# Tuning a nanobody against an FkbM methyltransferase

The target, an FkbM methyltransferase domain-containing protein from Marinilabiliaceae: MSGITKFLIWLSPRKLFINAQVKIEKSWLGSNYGGFYVHLPILDASSTVFSFGVGEDISFDQALIEEKEVSVQTFDPTPRVNEFIQPHLLKNENLSFSNYGLAAQNGEVLFYPPEDAVHVSCSVVPNKQTRESAYKVQMKRLVSILEEKDIGEIDLLKLDIEGGEYDVIPDIVKDKIRIKQLQLEIHPDLFPDGRQKTKKLIKLLNEAGFKIFGVSDTCRELSFINVDFV

The starting nanobody: QVQLVESGGGLVQPGGSLRLSCAASRSISSFYYVGWYRQAPGKERESVASHLAFGSPSYADSVKGRFTISRDNAKNTVYLQMNSLKPEDTAVYYCTTIEYGSRDRSWGQGTQVTVSS

In silico complex, binder last:
């Protein structure tokens, strides 16, 4: 087993220091690794909440529901996440799920499950034709999602989309979508210039009225309030 | 487990070109993220180029305008086209991927590129 690849990944810059830009009431919601600071006073049961890239950790979404009795719409393009979330949907009428992802353009891709991962392919029948078991993964622009749902603004938007934020955020800002607060996980270590990309992303958000009010200990989970829309 | 095999490295004169290929054991349409890293002797491994399935390519400043990352789903291959090569591009080049639904990276074994007169 070679540790050099894992070691080099762990040496990814942890020196991206990000400070809060405004001071407002904040509470940490969710797990240590999947949570965010939230400005709770502006949320209520009628708020529109979208949570993208939930993976197999919905503790943030569940905490919002517990705190505010808000309906949370969750999104993830991954078939395994679709399987994971079904029991949770049955237990909580305020939780909903769509099996598509967020991108800067609409589109589809094919996903191929692992051939040998019996526990991942889940149920069942050995399939010699793994290419025929491929699934389509759909990606949508935020404006397309809002149009489909007849929604004019978002009270809380959570993004953990594995590097897609660097294309999606400019798309959202260009379309002038009204978002009152944004919880964003950044992924600078995926890109050659990730530090600069992140600084440019924050500058773009600041120019659109977003100010950082909460930063996780790792500087990877950022919480923004839009001073123009609150 | 995705296996990745790089090829196309070698010795080339300054100003020359090479195209690196990364063959995958699974369809590359399953890859949300593909990237190329390099490691020169005595230096840390650095990211050179990356491409999200639904995003624009990104490049290190040292290679912008000279290198191009691309995918060919029909050939199940990720490429790095390297033009106007310089001696400082000498390194072992690694292909890396992340599949949809996974946070784990897969890495190739690397291919040597040497730019020398």
């Amino acid at each position: 087993m070679s540790g050099i690849t894992k070691f080099l990944i762990w040496l990814s810059p942890r020196k991206l220091f990000i400070n809060a830009q405004v001071k407002i009431e904040k509470s940490w919601l969710g797990s240590n690794y999947g949570g965010f600071y939230v400005h709770l006073p502006i949320l209520d049961a009628s708020s529109t909440v979208f949570s993208f890239g939930v993976g197999e950790d919905i503790s943030f979404d569940q905490a919002l529901i517990e705190e505010k009795e808000v309906s949370v719409q969750t999104f993830d393009p991954t078939p395994r996440v679709n399987e994971f979330i079904q029991p949770h949907l049955l237990k909580n009428e305020n939780l909903s799920f769509s099996n598509y992802g967020l991108a800067a353009q609409n589109g589809e891709v094919l996903f191929y499950p692992p051939e040998d991962a019996v526990h991942v392919s889940c149920s069942v029948v050995p399939n010699k034709q793994t290419r025929e078991s491929a699934y389509k993964v759909q990606m949508k622009r935020l404006v397309s999602i809002l149009e489909e749902k007849d929604i004019g603004e978002i009270d809380l938007l959570k993004l953990d989309i594995e590097g897609g934020e660097y294309d999606v955020i400019p798309d959202i800002v260009k379309d002038k979508i009204r978002i009152k607060q944004l919880q964003l996980e950044i992924h600078p270590d995926l890109f050659p210039d990730g530090r600069q990309k992140t600084k440019k992303l924050i500058k773009l958000l600041n120019e659109a009225g977003f100010k950082i009010f909460g930063v996780s200990d790792t500087c990877r989970e950022l919480s923004f309030i839009n001073v123009d829309f609150v | 487990q995705v296996q990745l095999v790089e090829s196309g490295g070698g010795l080339v004169q300054p100003g020359g070109s090479l195209r690196l290929s990364c063959a995958a054991s699974r369809s590359i349409s399953s890859f949300y993220y593909v990237g190329w890293y390099r490691q020169a002797p005595g230096k840390e491994r650095e990211s050179v180029a990356s491409h999200l399935a639904f995003g624009s390519p990104s490049y290190a400043d040292s290679v912008k305008g000279r290198f191009t990352i691309s995918r060919d789903n029909a050939k199940n291959t990720v490429y790095l086209q390297m033009n106007s090569l310089k001696p400082e591009d000498t390194a072992v080049y690694y292909c890396t991927t992340i599949e949809y639904g996974s946070r784990d990276r897969s890495w190739g074994q690397g291919t040597q590129v040497t730019v020398s007169s």

The site combines a largely hydrophobic patch (target Val109, Phe111, Val137, Met139) with the stretches from Ile161 to Gly164 and from Asp189 to Pro192. All three of the nanobody's CDR loops meet it.

Every structure and outcome here is computed, and none is measured. Each variant adds one mutation to the template, the best design so far. Numbering runs sequentially along each chain and follows no antibody scheme.

## 1. p.Tyr33Trp

Binder Tyr33, in CDR1, rests against target Leu190 and hydrogen-bonds to its backbone. What does tryptophan do here?

The mutation is predicted to be helpful, and Trp33 enters the template. Both interactions survive, and the broader ring may cover Leu190 better. The pose also shifts, and binder Arg103 loses its salt bridges to target Asp160 and Glu162, so the source of the gain is uncertain.

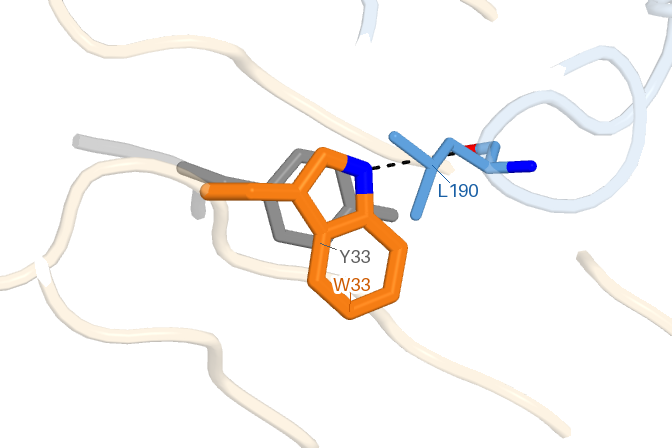
p.Tyr33Trp beside target Leu190, with the old side chain gray, the new one orange and target residues blue. Throughout, dashed lines are the polar contacts of just the one model drawn; the text counts only contacts that most of the models share.

## 2. p.Leu52Arg

Binder Leu52, in CDR2, lies against target Gly163 and Phe191. How does a long, charged side chain fare?

The predicted effect is strongly negative. Arg52 touches target Gly163 and Gly164, hydrogen-bonds to the Gly163 backbone and forms a salt bridge with Asp167, but leaves Phe191. These polar gains probably cannot replace leucine's compact hydrophobic fit.

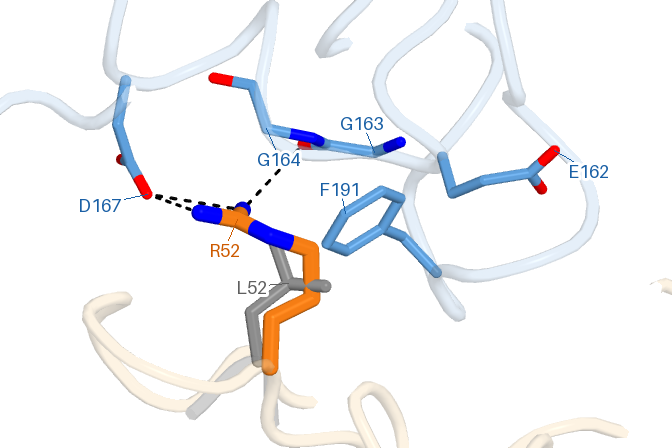
p.Leu52Arg with target Gly163, Gly164, Asp167 and Phe191.

## 3. p.Ser30Gln

In the template, CDR1's Ser30 touches target Phe111. Does glutamine's extra reach matter?

The change is predicted to be harmless, with no real gain, so serine stays. Gln30 contacts target Val109 as well as Phe111 in a shifted pose. A flexible polar side chain may gain little from meeting this hydrophobic surface.

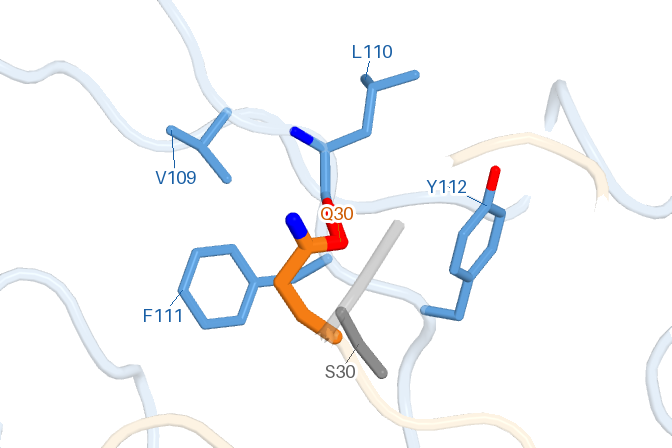
p.Ser30Gln with target Val109 and Phe111.

## 4. p.Leu52Tyr

What if an aromatic ring takes the place of binder Leu52 against target Gly163 and Phe191?

Tyrosine is predicted to be very harmful. It keeps both neighbours and adds target Gly164, but the pose moves. Taken with arginine, this suggests a space that suits leucine better than longer side chains with polar tips.

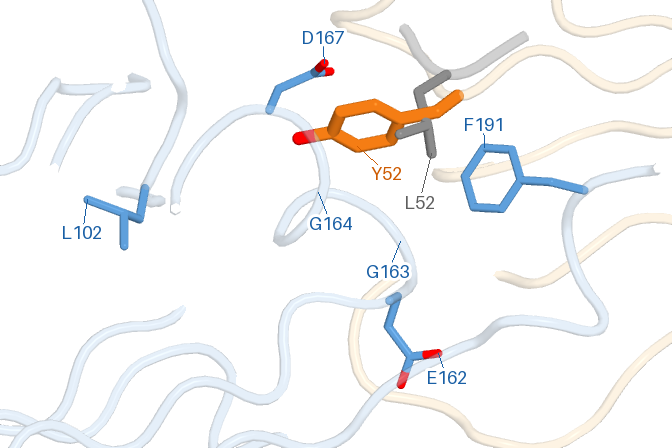
p.Leu52Tyr with target Gly163, Gly164 and Phe191.

## 5. p.Ser30Lys

Binder Ser30 still sits against target Phe111. What follows from placing lysine there?

Here the predicted effect is negative. Lys30 retains Phe111, while binder Arg26 loses contact with target Pro114. Since glutamine is tolerated, charge is a likelier cause than length alone.

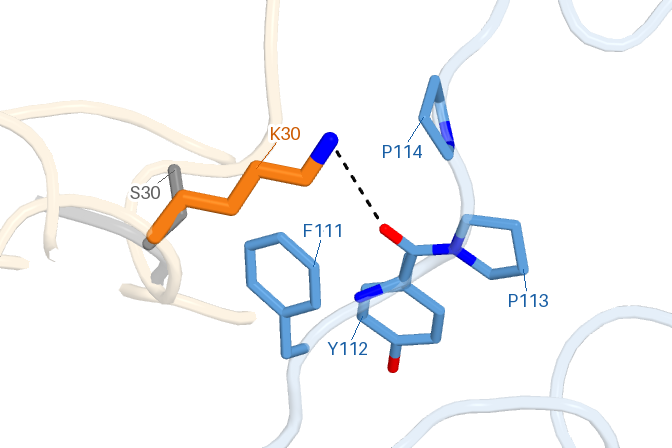
p.Ser30Lys with target Phe111 and Pro114.

## 6. p.Phe54Tyr

Binder Phe54, in CDR2, contacts target Val109 and Met139. What difference does a hydroxyl make?

A large one: the mutation is predicted to be very harmful. The pose shifts, and Tyr54 keeps Met139 but gives up Val109 while hydrogen-bonding to the backbone of target Ile161. Satisfying the hydroxyl may pull the ring from its hydrophobic seat.

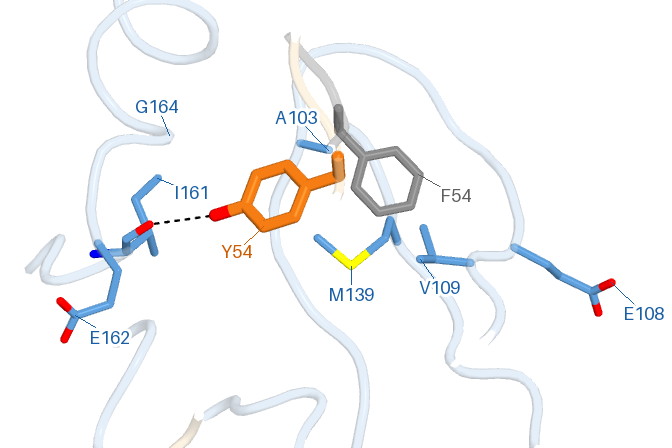
p.Phe54Tyr with target Val109, Met139 and Ile161.

## 7. p.Ser58Met

CDR2's Ser58 touches target Phe191 in the template. How does methionine compare?

It is predicted to be harmful. Met58 contacts target Phe191 and Lys197, and binder Asp61 gains a backbone hydrogen bond to target Asp193 while bringing the two negative charges close. Crowding or repulsion could contribute, though the contacts do not settle which.

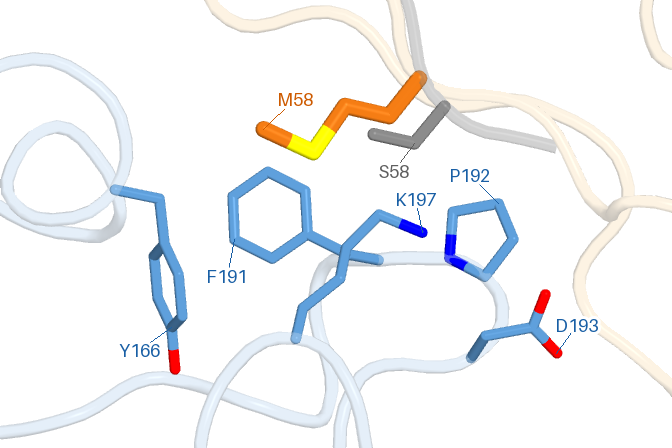
p.Ser58Met with target Phe191, Asp193 and Lys197.

## 8. p.Tyr100Phe

Binder Tyr100, in CDR3, leans on target Phe111. What happens without its hydroxyl?

The predicted effect is positive, and Phe100 joins Trp33 in the template. After a shift in pose, the ring meets target Val137 as well as Phe111. A wholly nonpolar ring probably settles more easily into this patch.

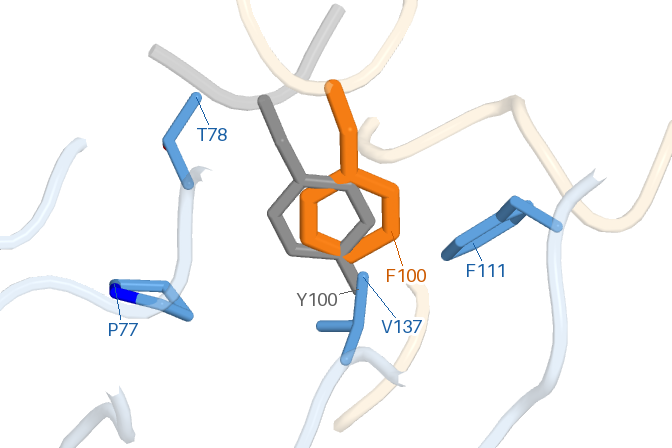
p.Tyr100Phe with target Phe111 and Val137.

## 9. p.Phe54Ile

Binder Phe54 now touches target Val109, Val137 and Met139. How does a branched aliphatic side chain perform in its place?

Isoleucine is predicted to be very harmful. It holds Val109 and Met139 but loses Val137. Binder Phe100 also trades Val137 for Val109, and new contacts from binder Ser29 and Ser30 to target Tyr112 do not compensate. With the tyrosine result, this suggests that position 54 needs both a ring and a nonpolar tip.

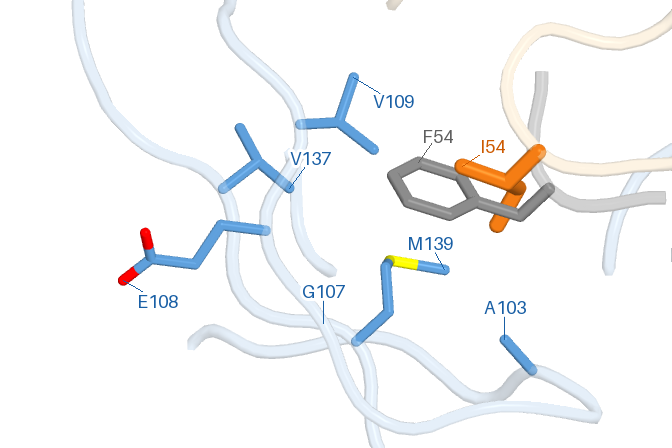
p.Phe54Ile with target Val109, Val137 and Met139.

## 10. p.Trp33Phe

Binder Trp33 covers target Leu190 and hydrogen-bonds to its backbone. What is the effect of phenylalanine?

The swap is predicted to be harmful. Phe33 still touches Leu190 but has no side-chain donor, and the hydrogen bond disappears. Tyrosine and tryptophan both supply that bond, so it probably matters, perhaps along with ring size.

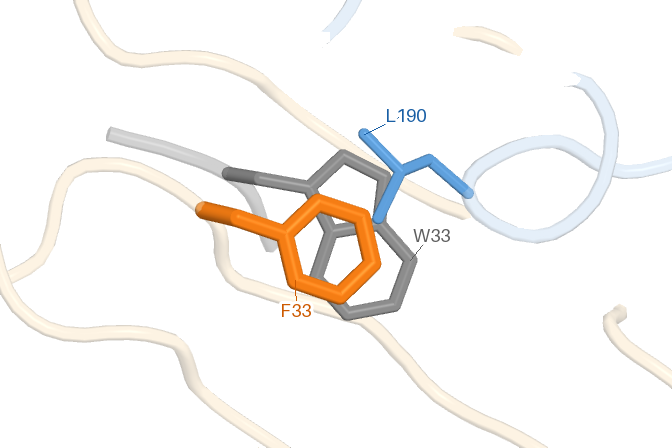
p.Trp33Phe beside target Leu190.

## 11. p.Phe100Val

Binder Phe100 spans target Phe111 and Val137. What does the smaller valine make of this spot?

The predicted effect is strongly negative. Val100 reaches only Phe111. Being nonpolar seems insufficient here without the breadth of a ring.

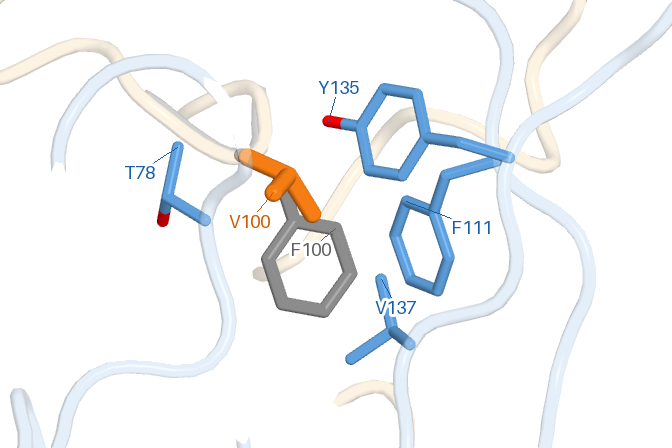
p.Phe100Val with target Phe111 and Val137.

## 12. p.Ser58Leu

In the present template, binder Ser58 hydrogen-bonds to target Lys197. How does leucine fare?

Leucine is predicted to be very harmful. It touches target Phe191, Pro192 and Lys197 but loses the hydrogen bond, and binder Asp61 again nears target Asp193. Both hydrophobic replacements fare worse than serine, suggesting that a small polar residue suits the spot beside the lysine.

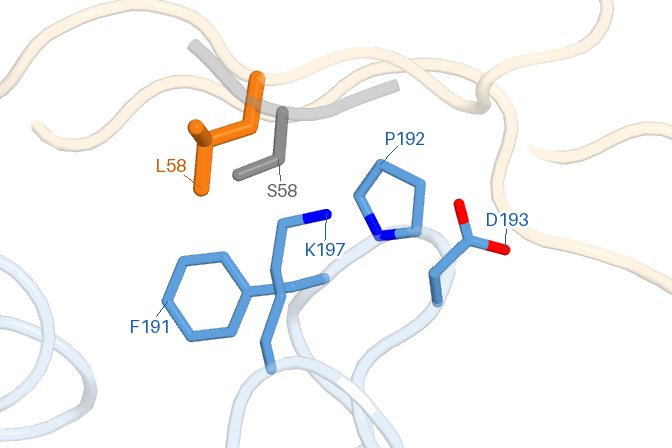
p.Ser58Leu with target Phe191, Pro192, Asp193 and Lys197.

## 13. p.Tyr59Leu

Binder Tyr59, in CDR2, only grazes target Pro192 and Asp193. Does leucine change anything?

The predicted effect is neutral, and tyrosine stays. Leu59 is just as peripheral. Elsewhere, the backbones of binder Gln1 and Asp61 gain hydrogen bonds to target Asp116 and Asp193, respectively. The Asp61 and Asp193 charges are close here too, so their proximity alone is unlikely to explain the losses at position 58.

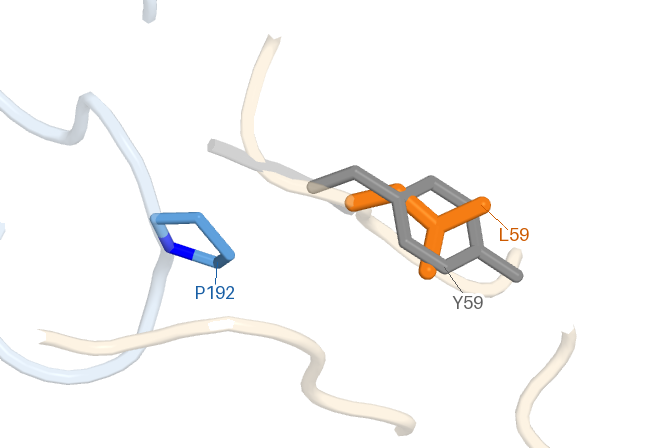
p.Tyr59Leu near target Pro192.

## 14. p.Gly55Tyr

Binder Gly55, in CDR2, makes only glancing contact with target Asp167. What comes of giving it a large side chain?

The mutation is predicted to be helpful, and Tyr55 is kept. It nestles against target Ala103, Gly164 and Asp167 and hydrogen-bonds to the Leu102 backbone, probably filling unused space. Binder Ala53 and Phe54 also gain contact with target Phe111, and binder Ser30 gains a backbone hydrogen bond with target Tyr112. Binder Arg26 leaves target Pro114.

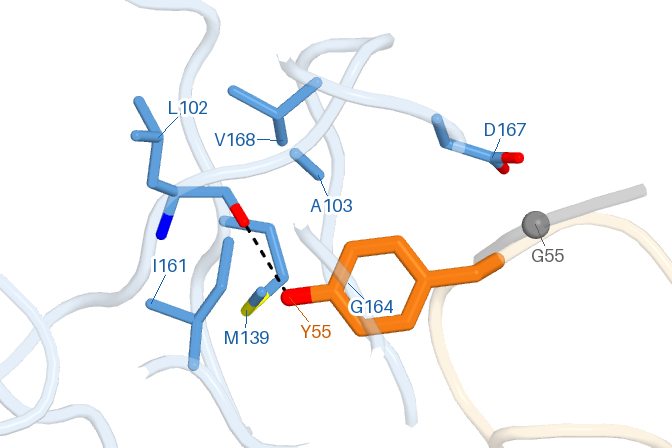
p.Gly55Tyr with target Leu102, Ala103, Gly164 and Asp167.

## What the predictions favor

The best design carries p.Tyr33Trp, p.Tyr100Phe and p.Gly55Tyr. It is predicted to be far better than the start, and its interface is modelled with confidence.

Its sequence: QVQLVESGGGLVQPGGSLRLSCAASRSISSFYWVGWYRQAPGKERESVASHLAFYSPSYADSVKGRFTISRDNAKNTVYLQMNSLKPEDTAVYYCTTIEFGSRDRSWGQGTQVTVSS

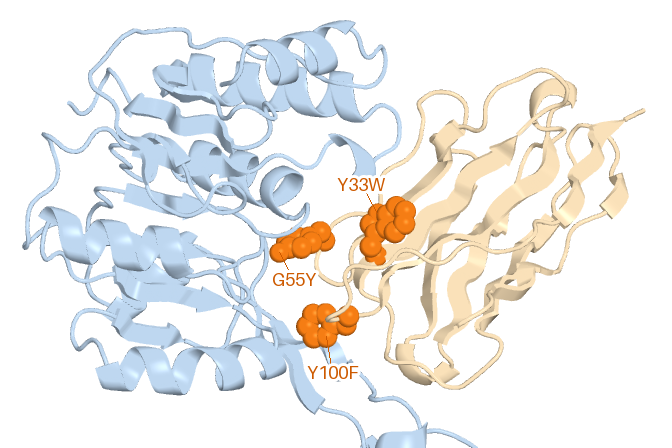
The final complex, with the target pale blue, the binder pale orange and the side chains that differ from the start as orange spheres.

The predictions favor phenylalanine at binder positions 54 and 100, together covering target Val109, Phe111, Val137 and Met139. Both positions do worse with tyrosine or with the smaller branched residue tried. Aromatic hydrogen-bond donors are favored where the target offers backbone partners: Trp33 at target Leu190 and Tyr55 at target Leu102. Binder position 52 prefers compact leucine against target Gly163 and Phe191, and position 58 prefers small, polar serine near target Lys197.

Binder positions 30 and 59 tolerate some change without benefit. The models argue against lysine at 30, long polar-tipped residues at 52, bulky hydrophobic ones at 58 and a ring without a donor at 33. They also caution against buying a new salt bridge or hydrogen bond at the cost of a good hydrophobic fit.